A site built largely from alanine, proline and glycine gives a binder few side chains to grip, so recognition has to draw on close fit, exposed backbone and the occasional polar group. That was the problem posed to a nanobody by a patch of helices and loops on ribosomal RNA small subunit methyltransferase D from Pseudomonadota. All structures and binding outcomes here were computed, not measured.

The target sequence: MARAEGGQLRIIGGCWRGRRLPVPAGAHPGLRPTPDRVRETLFNWVAPTIAGSRVLDAFAGTGALGFEAASRGAAEVLLIEQVPALAAGLRAAAAQLQATALQVICADSLHWLARGPAQPFDLVMLDPPFGQGLLAPALAALSAGWLTAGGVVYLELGVQERLPPLPVGWRLQRDKRAGQVRYVLVANDACTGRGQAR

The starting nanobody: QVQLAESGGGLVQAGGSLRLSCAASGRTDSLAIMGWFRQAPGKERDFVAGIILAVGYTYYADSVKGRFTITRDNYKNTLYLQMDSLKPEDTAVYYCKGNPKGYGGSEPNAVWGQGTLVTVSS

Folding the sequences together gives this model.
């Protein structure tokens, strides 16, 4: 029996450090694993808060971001993936790792967010396919109570893309580039009055 | 604070049309998402259609795609639901919902209208 072969995605840190996840072979347009150094940088940025947190991987794809968050001790990780074959693969990988904190939802992420929040997240990761205009509506929807008071949003975009306008009261905390990927962290500094203008 | 008031419900024959209105008052610029939900007798409240206000992105439940259209009038602070090709299974109380900007656990996460009854007869 012939089997489809894909590449492998390595978990960088946490309790599954060094474990490998299958990456589906290239039948899925826009599927792109986040480079290892970009993932490492993201999880260094959120290291003080990731343990015990509630995390959304809104455009899960290969699951690189969501599985890394779970490995690093997030209490709950929700992966949203629109493509049924990819969602099934994510569920199989979660079962193989016995990743009880991680759940997979097969849905359109913008439709899911647009229904309005029920339980907020401490970290939302937005890694949609580049150039499809998905970041602006996702950020706008997240302003509707999808984040906890200390919550942050991670975005990946192509270096040729402009960062969409941030919701009112949100600010850019981190902004880096690795090759053709720009990756940023934004936060809602809401109406607490924290910090004075400098 | 925001208040929502629906209107435009009523009795209509199958195949007919209705337009629901949801007038928003108060701090209407505080809303990030609005939408329509419905509750049939003995059932839970189901999503019908939504809009992300800042960007005008619209989304529909599969059961109403192609028949219902959500729109807004920012000048009048009114959300509309145009319902065409109505079916008996569309019979429900229709609710307008708004989700304020902010983070979770602050002021109420959602504002609801009182509801408007739509009855579709065969």
């Amino acid at each position: 029996m012939a089997r489809a072969e894909g590449g492998q995605l390595r978990i960088i840190g946490g309790c599954w450090r060094g474990r490998r996840l299958p990456v589906p072979a290239g039948a899925h347009p826009g599927l792109r694993p986040t480079p290892d150094r970009v993932r490492e940088t993201l999880f260094n940025w959120v290291a003080p808060t990731i343990a015990g947190s509630r995390v959304l991987d809104a455009f899960a794809g290969t699951g690189a971001l969501g599985f890394e968050a779970a490995s690093r001790g997030a209490a709950e990780v929700l992966l949203i993936e629109q493509v049924p074959a990819l969602a099934a693969g994510l569920r199989a990988a979660a079962a193989q790792l016995q990743a009880t904190a991680l759940q997979v939802i097969c849905a359109d992420s913008l439709h899911w967010l647009a229904r309005g929040p029920a339980q907020p997240f401490d970290l939302v990761m937005l890694d949609p396919p580049f150039g499809q205009g998905l970041l602006a509506p996702a950020l706008a929807a997240l302003s509707a109570g999808w984040l906890t008071a200390g919550g942050v949003v991670y975005l990946e975009l192509g270096v040729q893309e402009r960062l969409p306008p941030l919701p009112v009261g949100w600010r850019l905390q981190r902004d880096k580039r690795a090759g053709q990927v720009r990756y940023v962290l934004v936060a809602n500094d809401a109406c607490t009055g924290r910090g004075q203008a400098r | 604070q925001v208040q929502l008031a629906e209107s435009g419900g009523g009795l209509v024959q199958a195949g007919g049309s209705l337009r629901l209105s949801c007038a928003a008052s108060g701090r209407t610029d505080s809303l990030a998402i609005m939408g329509w939900f419905r509750q049939a007798p003995g059932k839970e409240r189901d999503f019908v259609a939504g809009i992300i206000l800042a960007v005008g992105y619209t989304y529909y439940a599969d059961s109403v795609k192609g028949r219902f259209t959500i729109t807004r009038d920012n000048y009048k602070n009114t959300l509309y639901l145009q319902m065409d090709s109505l079916k008996p299974e569309d019979t429900a109380v229709y609710y307008c919902k708004g989700n304020p900007k902010g983070y979770g656990g602050s002021e109420p996460n959602a504002v609801w209208g009182q509801g408007t009854l739509v009855t579709v007869s065969s």

Numbering runs sequentially along each chain and follows no antibody scheme. At the outset, the nanobody's CDR1 and CDR2 lay against the target helices bearing His111 and Ala141, while CDR3 reached the loops around the target's Pro117 and Gly145.

The first round tried Gly104→Thr in CDR3, and the modelled interaction got weaker. The glycine had made a backbone hydrogen bond with the target's Leu147, whereas threonine found no steady partner. New contacts with the target's Pro117 and Pro120 did not compensate. A β-branched residue probably could not adopt the backbone shape that glycine allowed.

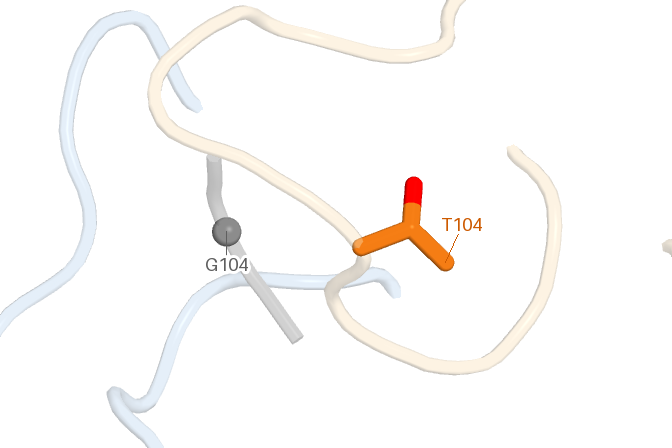
Gly104→Thr, with the old binder laid onto the new pose and no target residue near enough to draw; close-ups show old side chains in gray, new ones in orange and target residues in blue. Throughout, dashed lines are the polar contacts of just the one model drawn; only those that persist from model to model count as bonds in the text.

Ile33→Met + Gly102→Asn, in CDR1 and CDR3, gave a large predicted loss. Ile33 had rested against the target's Ala114, Ala141 and Ala144, and Gly102 had hydrogen-bonded to the backbone of its Ser143 and Gly145. The variant could not be placed reliably, so the damage may have come from disturbing either set of contacts, or both.

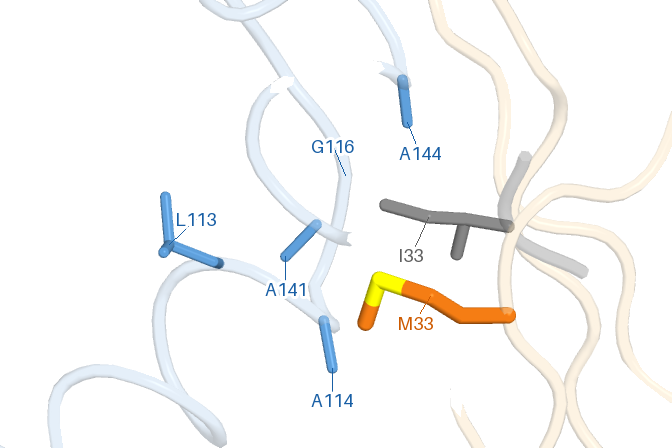
Ile33→Met among the target's Leu113, Ala114, Gly116, Ala141 and Ala144.

With Ile33→Gln + Tyr57→Arg, the modelled interaction became much weaker. Tyr57, in CDR2, had covered the target's Leu110 and His111 and hydrogen-bonded to the histidine. No dependable pose emerged. Both substitutions brought more polar groups to largely nonpolar surfaces, a plausible cost that could not be divided between them.

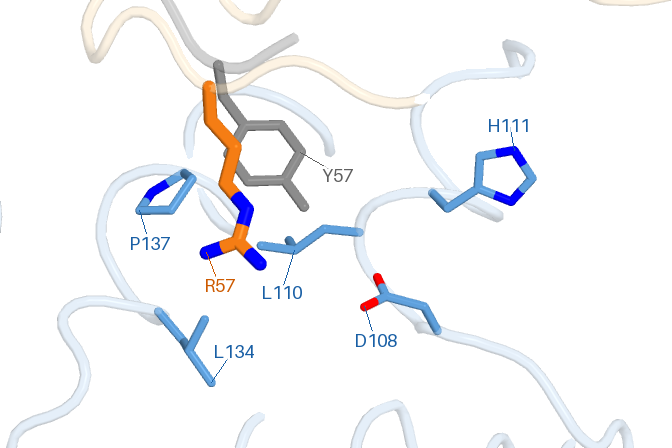
Tyr57→Arg beside the target's Asp108, Leu110, His111, Leu134 and Pro137.

Next came Ala32→Thr + Tyr59→Leu, in CDR1 and CDR2, for a predicted loss. Threonine touched the target's Ala144 just as alanine had. Tyr59 had lain against the target's His111 and Arg115, while leucine met Leu110 and His111, and the binder's neighbouring Tyr57 lost both its packing and its hydrogen bond with His111. That rearrangement made leucine the likelier cause, though it was not tested alone.

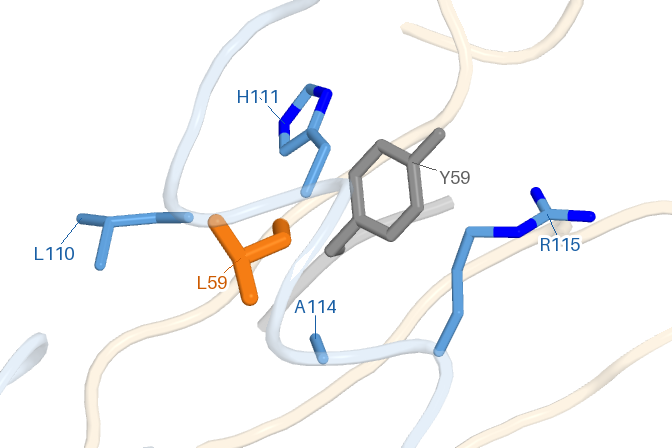
Tyr59→Leu with the target's Leu110, His111, Ala114 and Arg115.

Tyr59→His on its own produced a predicted gain and became the running best. Histidine gave up tyrosine's contact with the target's Arg115 but stayed against His111 and added a hydrogen bond to it. Elsewhere, the binder's Ile33, Tyr57 and Tyr103 picked up the target's Gly116, Ala114 and Asn188, respectively. A compact polar ring seemed to suit this spot better than a bulkier phenol or a nonpolar leucine.

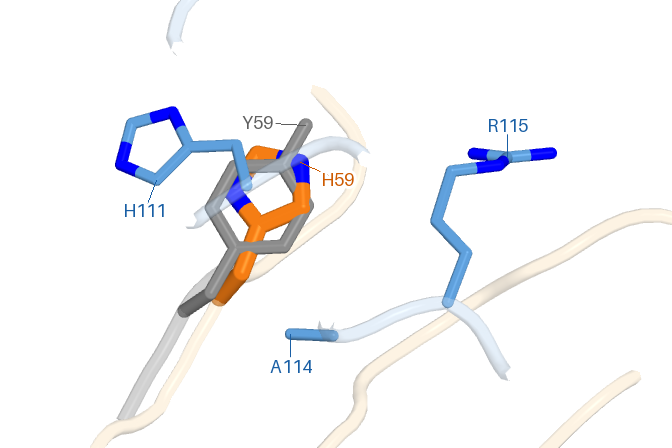
Tyr59→His with the target's His111, Ala114 and Arg115.

On that background, Asn99→Thr in CDR3 weakened the modelled interaction sharply. Threonine kept asparagine's contact with the target's Pro117 and added Ala144, while the binder's Ile33 lost the target's Gly116. Such modest changes did not explain so large an effect, although branching close to the backbone may have strained the loop.

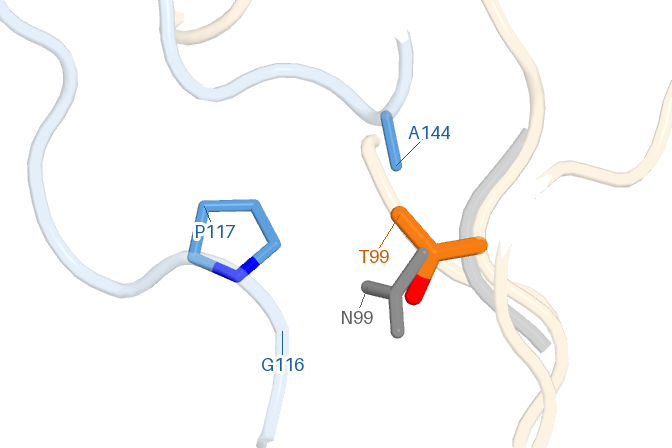
Asn99→Thr near the target's Gly116, Pro117 and Ala144.

A round with Gly50→Asp in CDR2 brought a large predicted loss. The glycine had only grazed the target's Ala114. Aspartate lay against the target's His111 and hydrogen-bonded to it, but with the nanobody in a different pose. The original arrangement probably had no room for a charged side chain here, and one new hydrogen bond was a poor return for abandoning it.

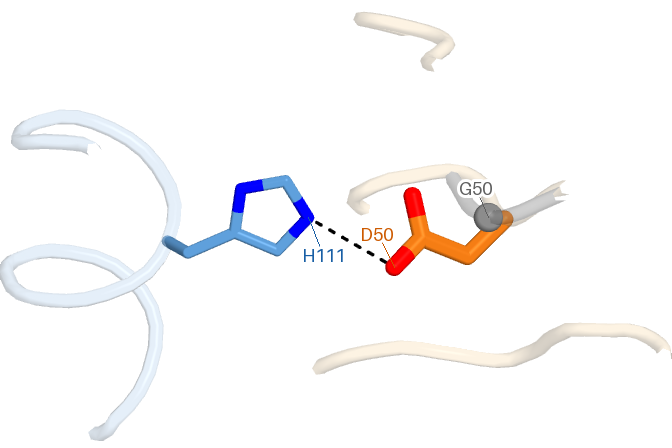
Gly50→Asp and the target's His111, with the old binder laid onto the new pose.

Ser30→Glu + Asn99→Asp + Lys101→Arg + Tyr103→Asn made the modelled interaction stronger, and all four joined His59 in the running best. Position 30, in CDR1, had no lasting contact before or after. In CDR3, aspartate stayed on the target's Pro117, and arginine settled against Ser143, which lysine had only brushed. Asn103 kept tyrosine's contacts with the target's Thr148 and Ala149 but lost Asn188, hydrogen bond included, and a backbone bond between the binder's Gly104 and the target's Gly145 also went. Arginine's closer packing may have helped, but no single substitution could be credited.

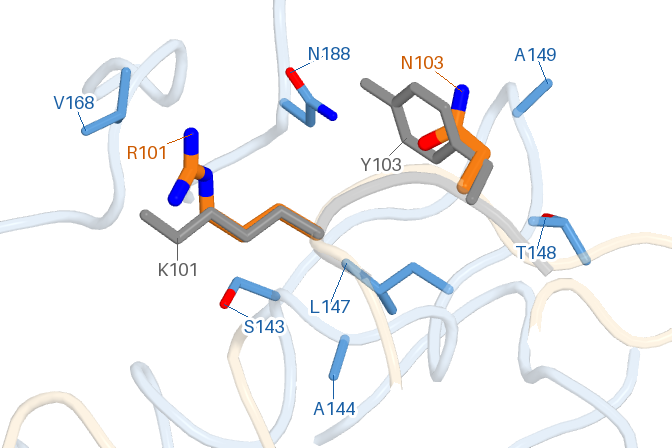
Tyr103→Asn and Lys101→Arg, with target residues including Ser143, Thr148, Ala149 and Asn188.

Gly102→Ser + Gly104→Gln, both in CDR3, led to a large predicted loss. Serine held the backbone hydrogen bond to the target's Ser143 but dropped the one to Gly145. Glutamine lost the bond to the target's Leu147 and merely skimmed Ala149 and Cys191, and the binder's intervening Asn103 came away from the target's Thr148 and Ala149. The glycines apparently let this stretch lie main chain to main chain with the target.

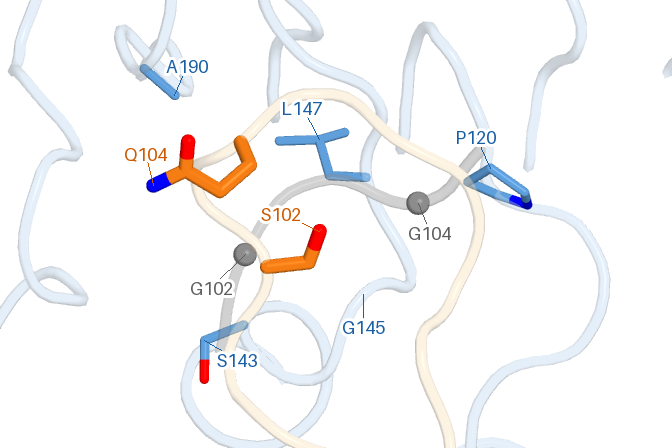
Gly102→Ser and Gly104→Gln with the target's Pro120, Ser143, Gly145, Leu147 and Ala190.

Under His59→Tyr + Gly105→Asn, the modelled interaction got weaker. The restored tyrosine still touched the target's His111 but lacked histidine's hydrogen bond. Position 105, in CDR3, made only glancing contact with the target's Pro120 either way, so the contacts pointed toward position 59.

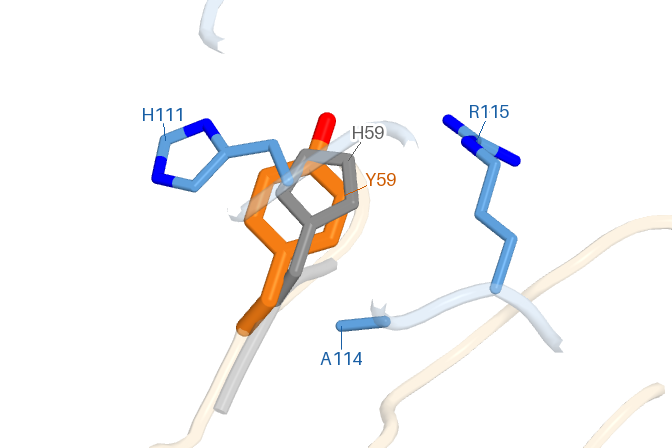
His59→Tyr in the double variant, beside the target's His111, Ala114 and Arg115.

His59→Tyr was then tried alone and also gave a predicted loss. The hydrogen bond to the target's His111 again disappeared, and the binder's Tyr57 slipped off the target's Ala114. The reversion was therefore costly even without Asn105, and histidine had now been favored over tyrosine in two different backgrounds.

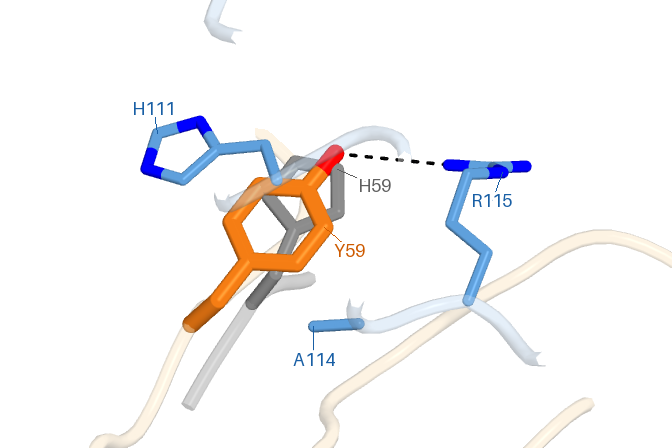
His59→Tyr alone, beside the target's His111, Ala114 and Arg115.

Asp99→Lys in CDR3 left the modelled interaction far weaker. Aspartate had sat against the target's Pro117, and with lysine there was no trustworthy pose to inspect. Charge reversal could have contributed, but neutral asparagine had been accommodated where neutral threonine had not. The shape shared by asparagine and aspartate seemed a better account of all four residues.

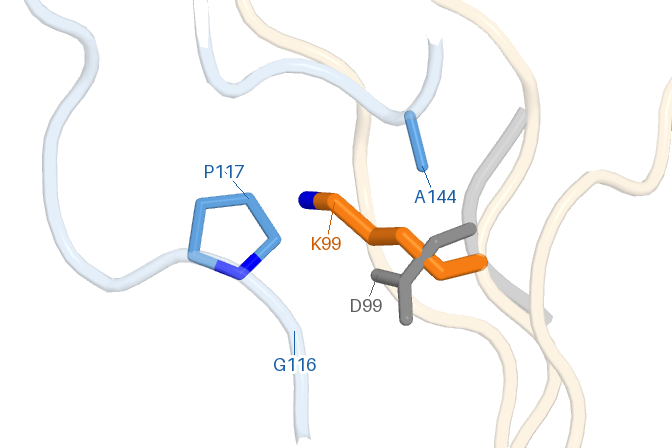
Asp99→Lys near the target's Gly116, Pro117 and Ala144.

Ile51→Leu + Ile52→Ala + Tyr57→Arg + Gly105→Pro, three substitutions in CDR2 and one in CDR3, resulted in a large predicted loss. Ile51 and Gly105 had been marginal to the interface, but Ile52 had covered the target's Ala114, Ala140 and Ala141, and Tyr57 its Leu110, His111 and Ala114. The variant's placement was uncertain. Stripping away that nonpolar cover was a likely cause, though proline could also have distorted CDR3.

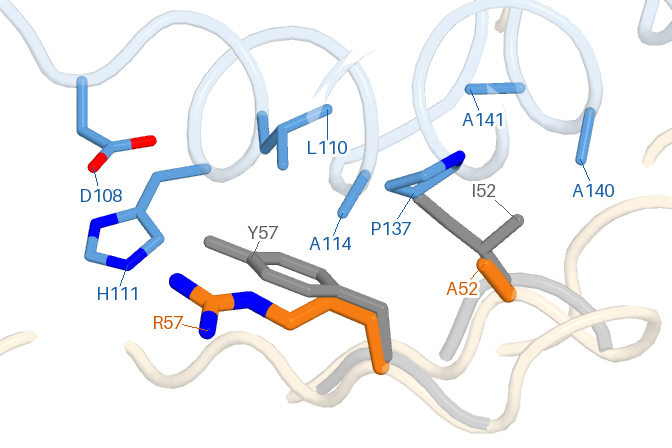
Tyr57→Arg and Ile52→Ala, with the variant laid onto the earlier design's pose, near target residues including Leu110, His111, Ala114 and Ala141.

Ser106→His in CDR3 left predicted binding essentially unchanged and was not carried forward. Neither residue made a persistent contact with the target, which presumably explained the indifference to a larger side chain.

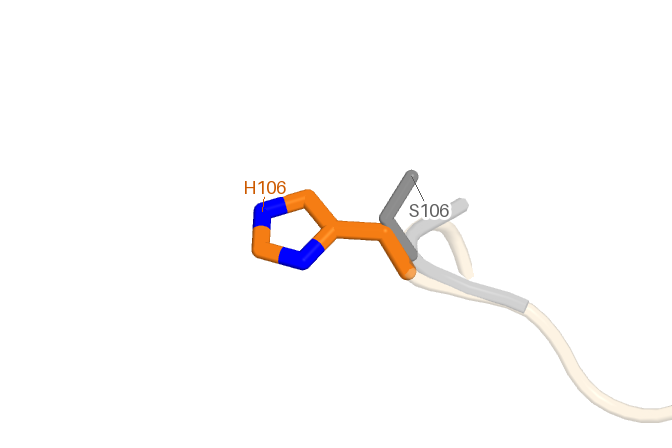
Ser106→His, with no target residue close enough to be drawn.

Ile52→Met + Val55→Tyr, both in CDR2, gave a predicted gain and were kept. Methionine retained the target's Ala114 and Ala141 and exchanged Ala140 for Pro137, while tyrosine took over valine's contact with that proline. The pose shifted, bringing the binder's Tyr57 onto Pro137 too, and its His59 against the target's Trp112 and Ala114. In return, Tyr57 gave up Ala114 and its hydrogen bond to His111, and the binder's Ala32 left the target's Ala144. Aromatic rings stack well on proline, so fuller enclosure of Pro137 may have outweighed those costs, though the two substitutions were never separated.

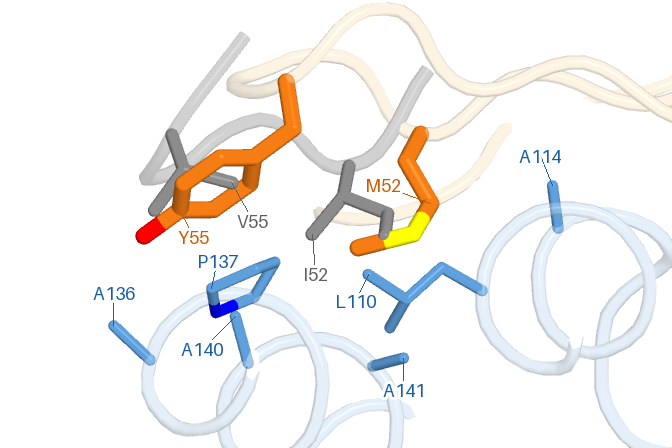
Ile52→Met and Val55→Tyr with the target's Leu110, Ala114, Ala136, Pro137, Ala140 and Ala141.

That design was the best overall and a large predicted gain over the start. It carried Ser30→Glu + Ile52→Met + Val55→Tyr + Tyr59→His + Asn99→Asp + Lys101→Arg + Tyr103→Asn, and its interface was modelled with confidence.

Its sequence: QVQLAESGGGLVQAGGSLRLSCAASGRTDELAIMGWFRQAPGKERDFVAGIMLAYGYTHYADSVKGRFTITRDNYKNTLYLQMDSLKPEDTAVYYCKGDPRGNGGSEPNAVWGQGTLVTVSS

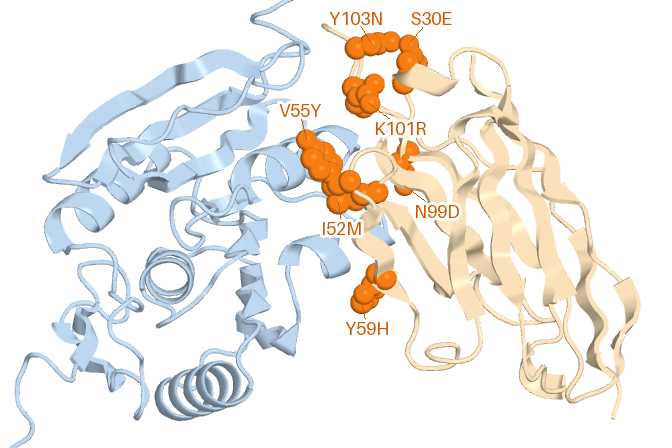
The whole final complex, with the target in pale blue, the binder in pale orange and the side chains that differ from the start as orange spheres.

Against this target, the predictions favored generous nonpolar cover for the helices. That meant the binder's Ile33 over the target's Ala141 and Ala144, and its Met52, Tyr55 and Tyr57 gathered around the target's Pro137, with framework Phe47 against the target's Arg115. At binder position 59 they favored histidine, the only gain isolated by a single substitution. In the final model it lay against the target's His111 and hydrogen-bonded to Arg115, while the backbone of the binder's Thr58 bonded to His111.

Along the target's loops, the predictions favored asparagine or aspartate at binder position 99 against the target's Pro117, whose backbone also accepted a hydrogen bond from the binder's Lys97. They favored glycine at binder positions 102 and 104, probably to permit a close main-chain approach, and accommodated Arg101 against the target's Ser143. They disfavored aspartate at binder position 50, threonine or lysine at 99, and threonine at 104. Replacing Ile33, shrinking position 52, putting arginine at 57 or adding a side chain at 102 also looked worth avoiding, although those predicted losses came only from combined substitutions.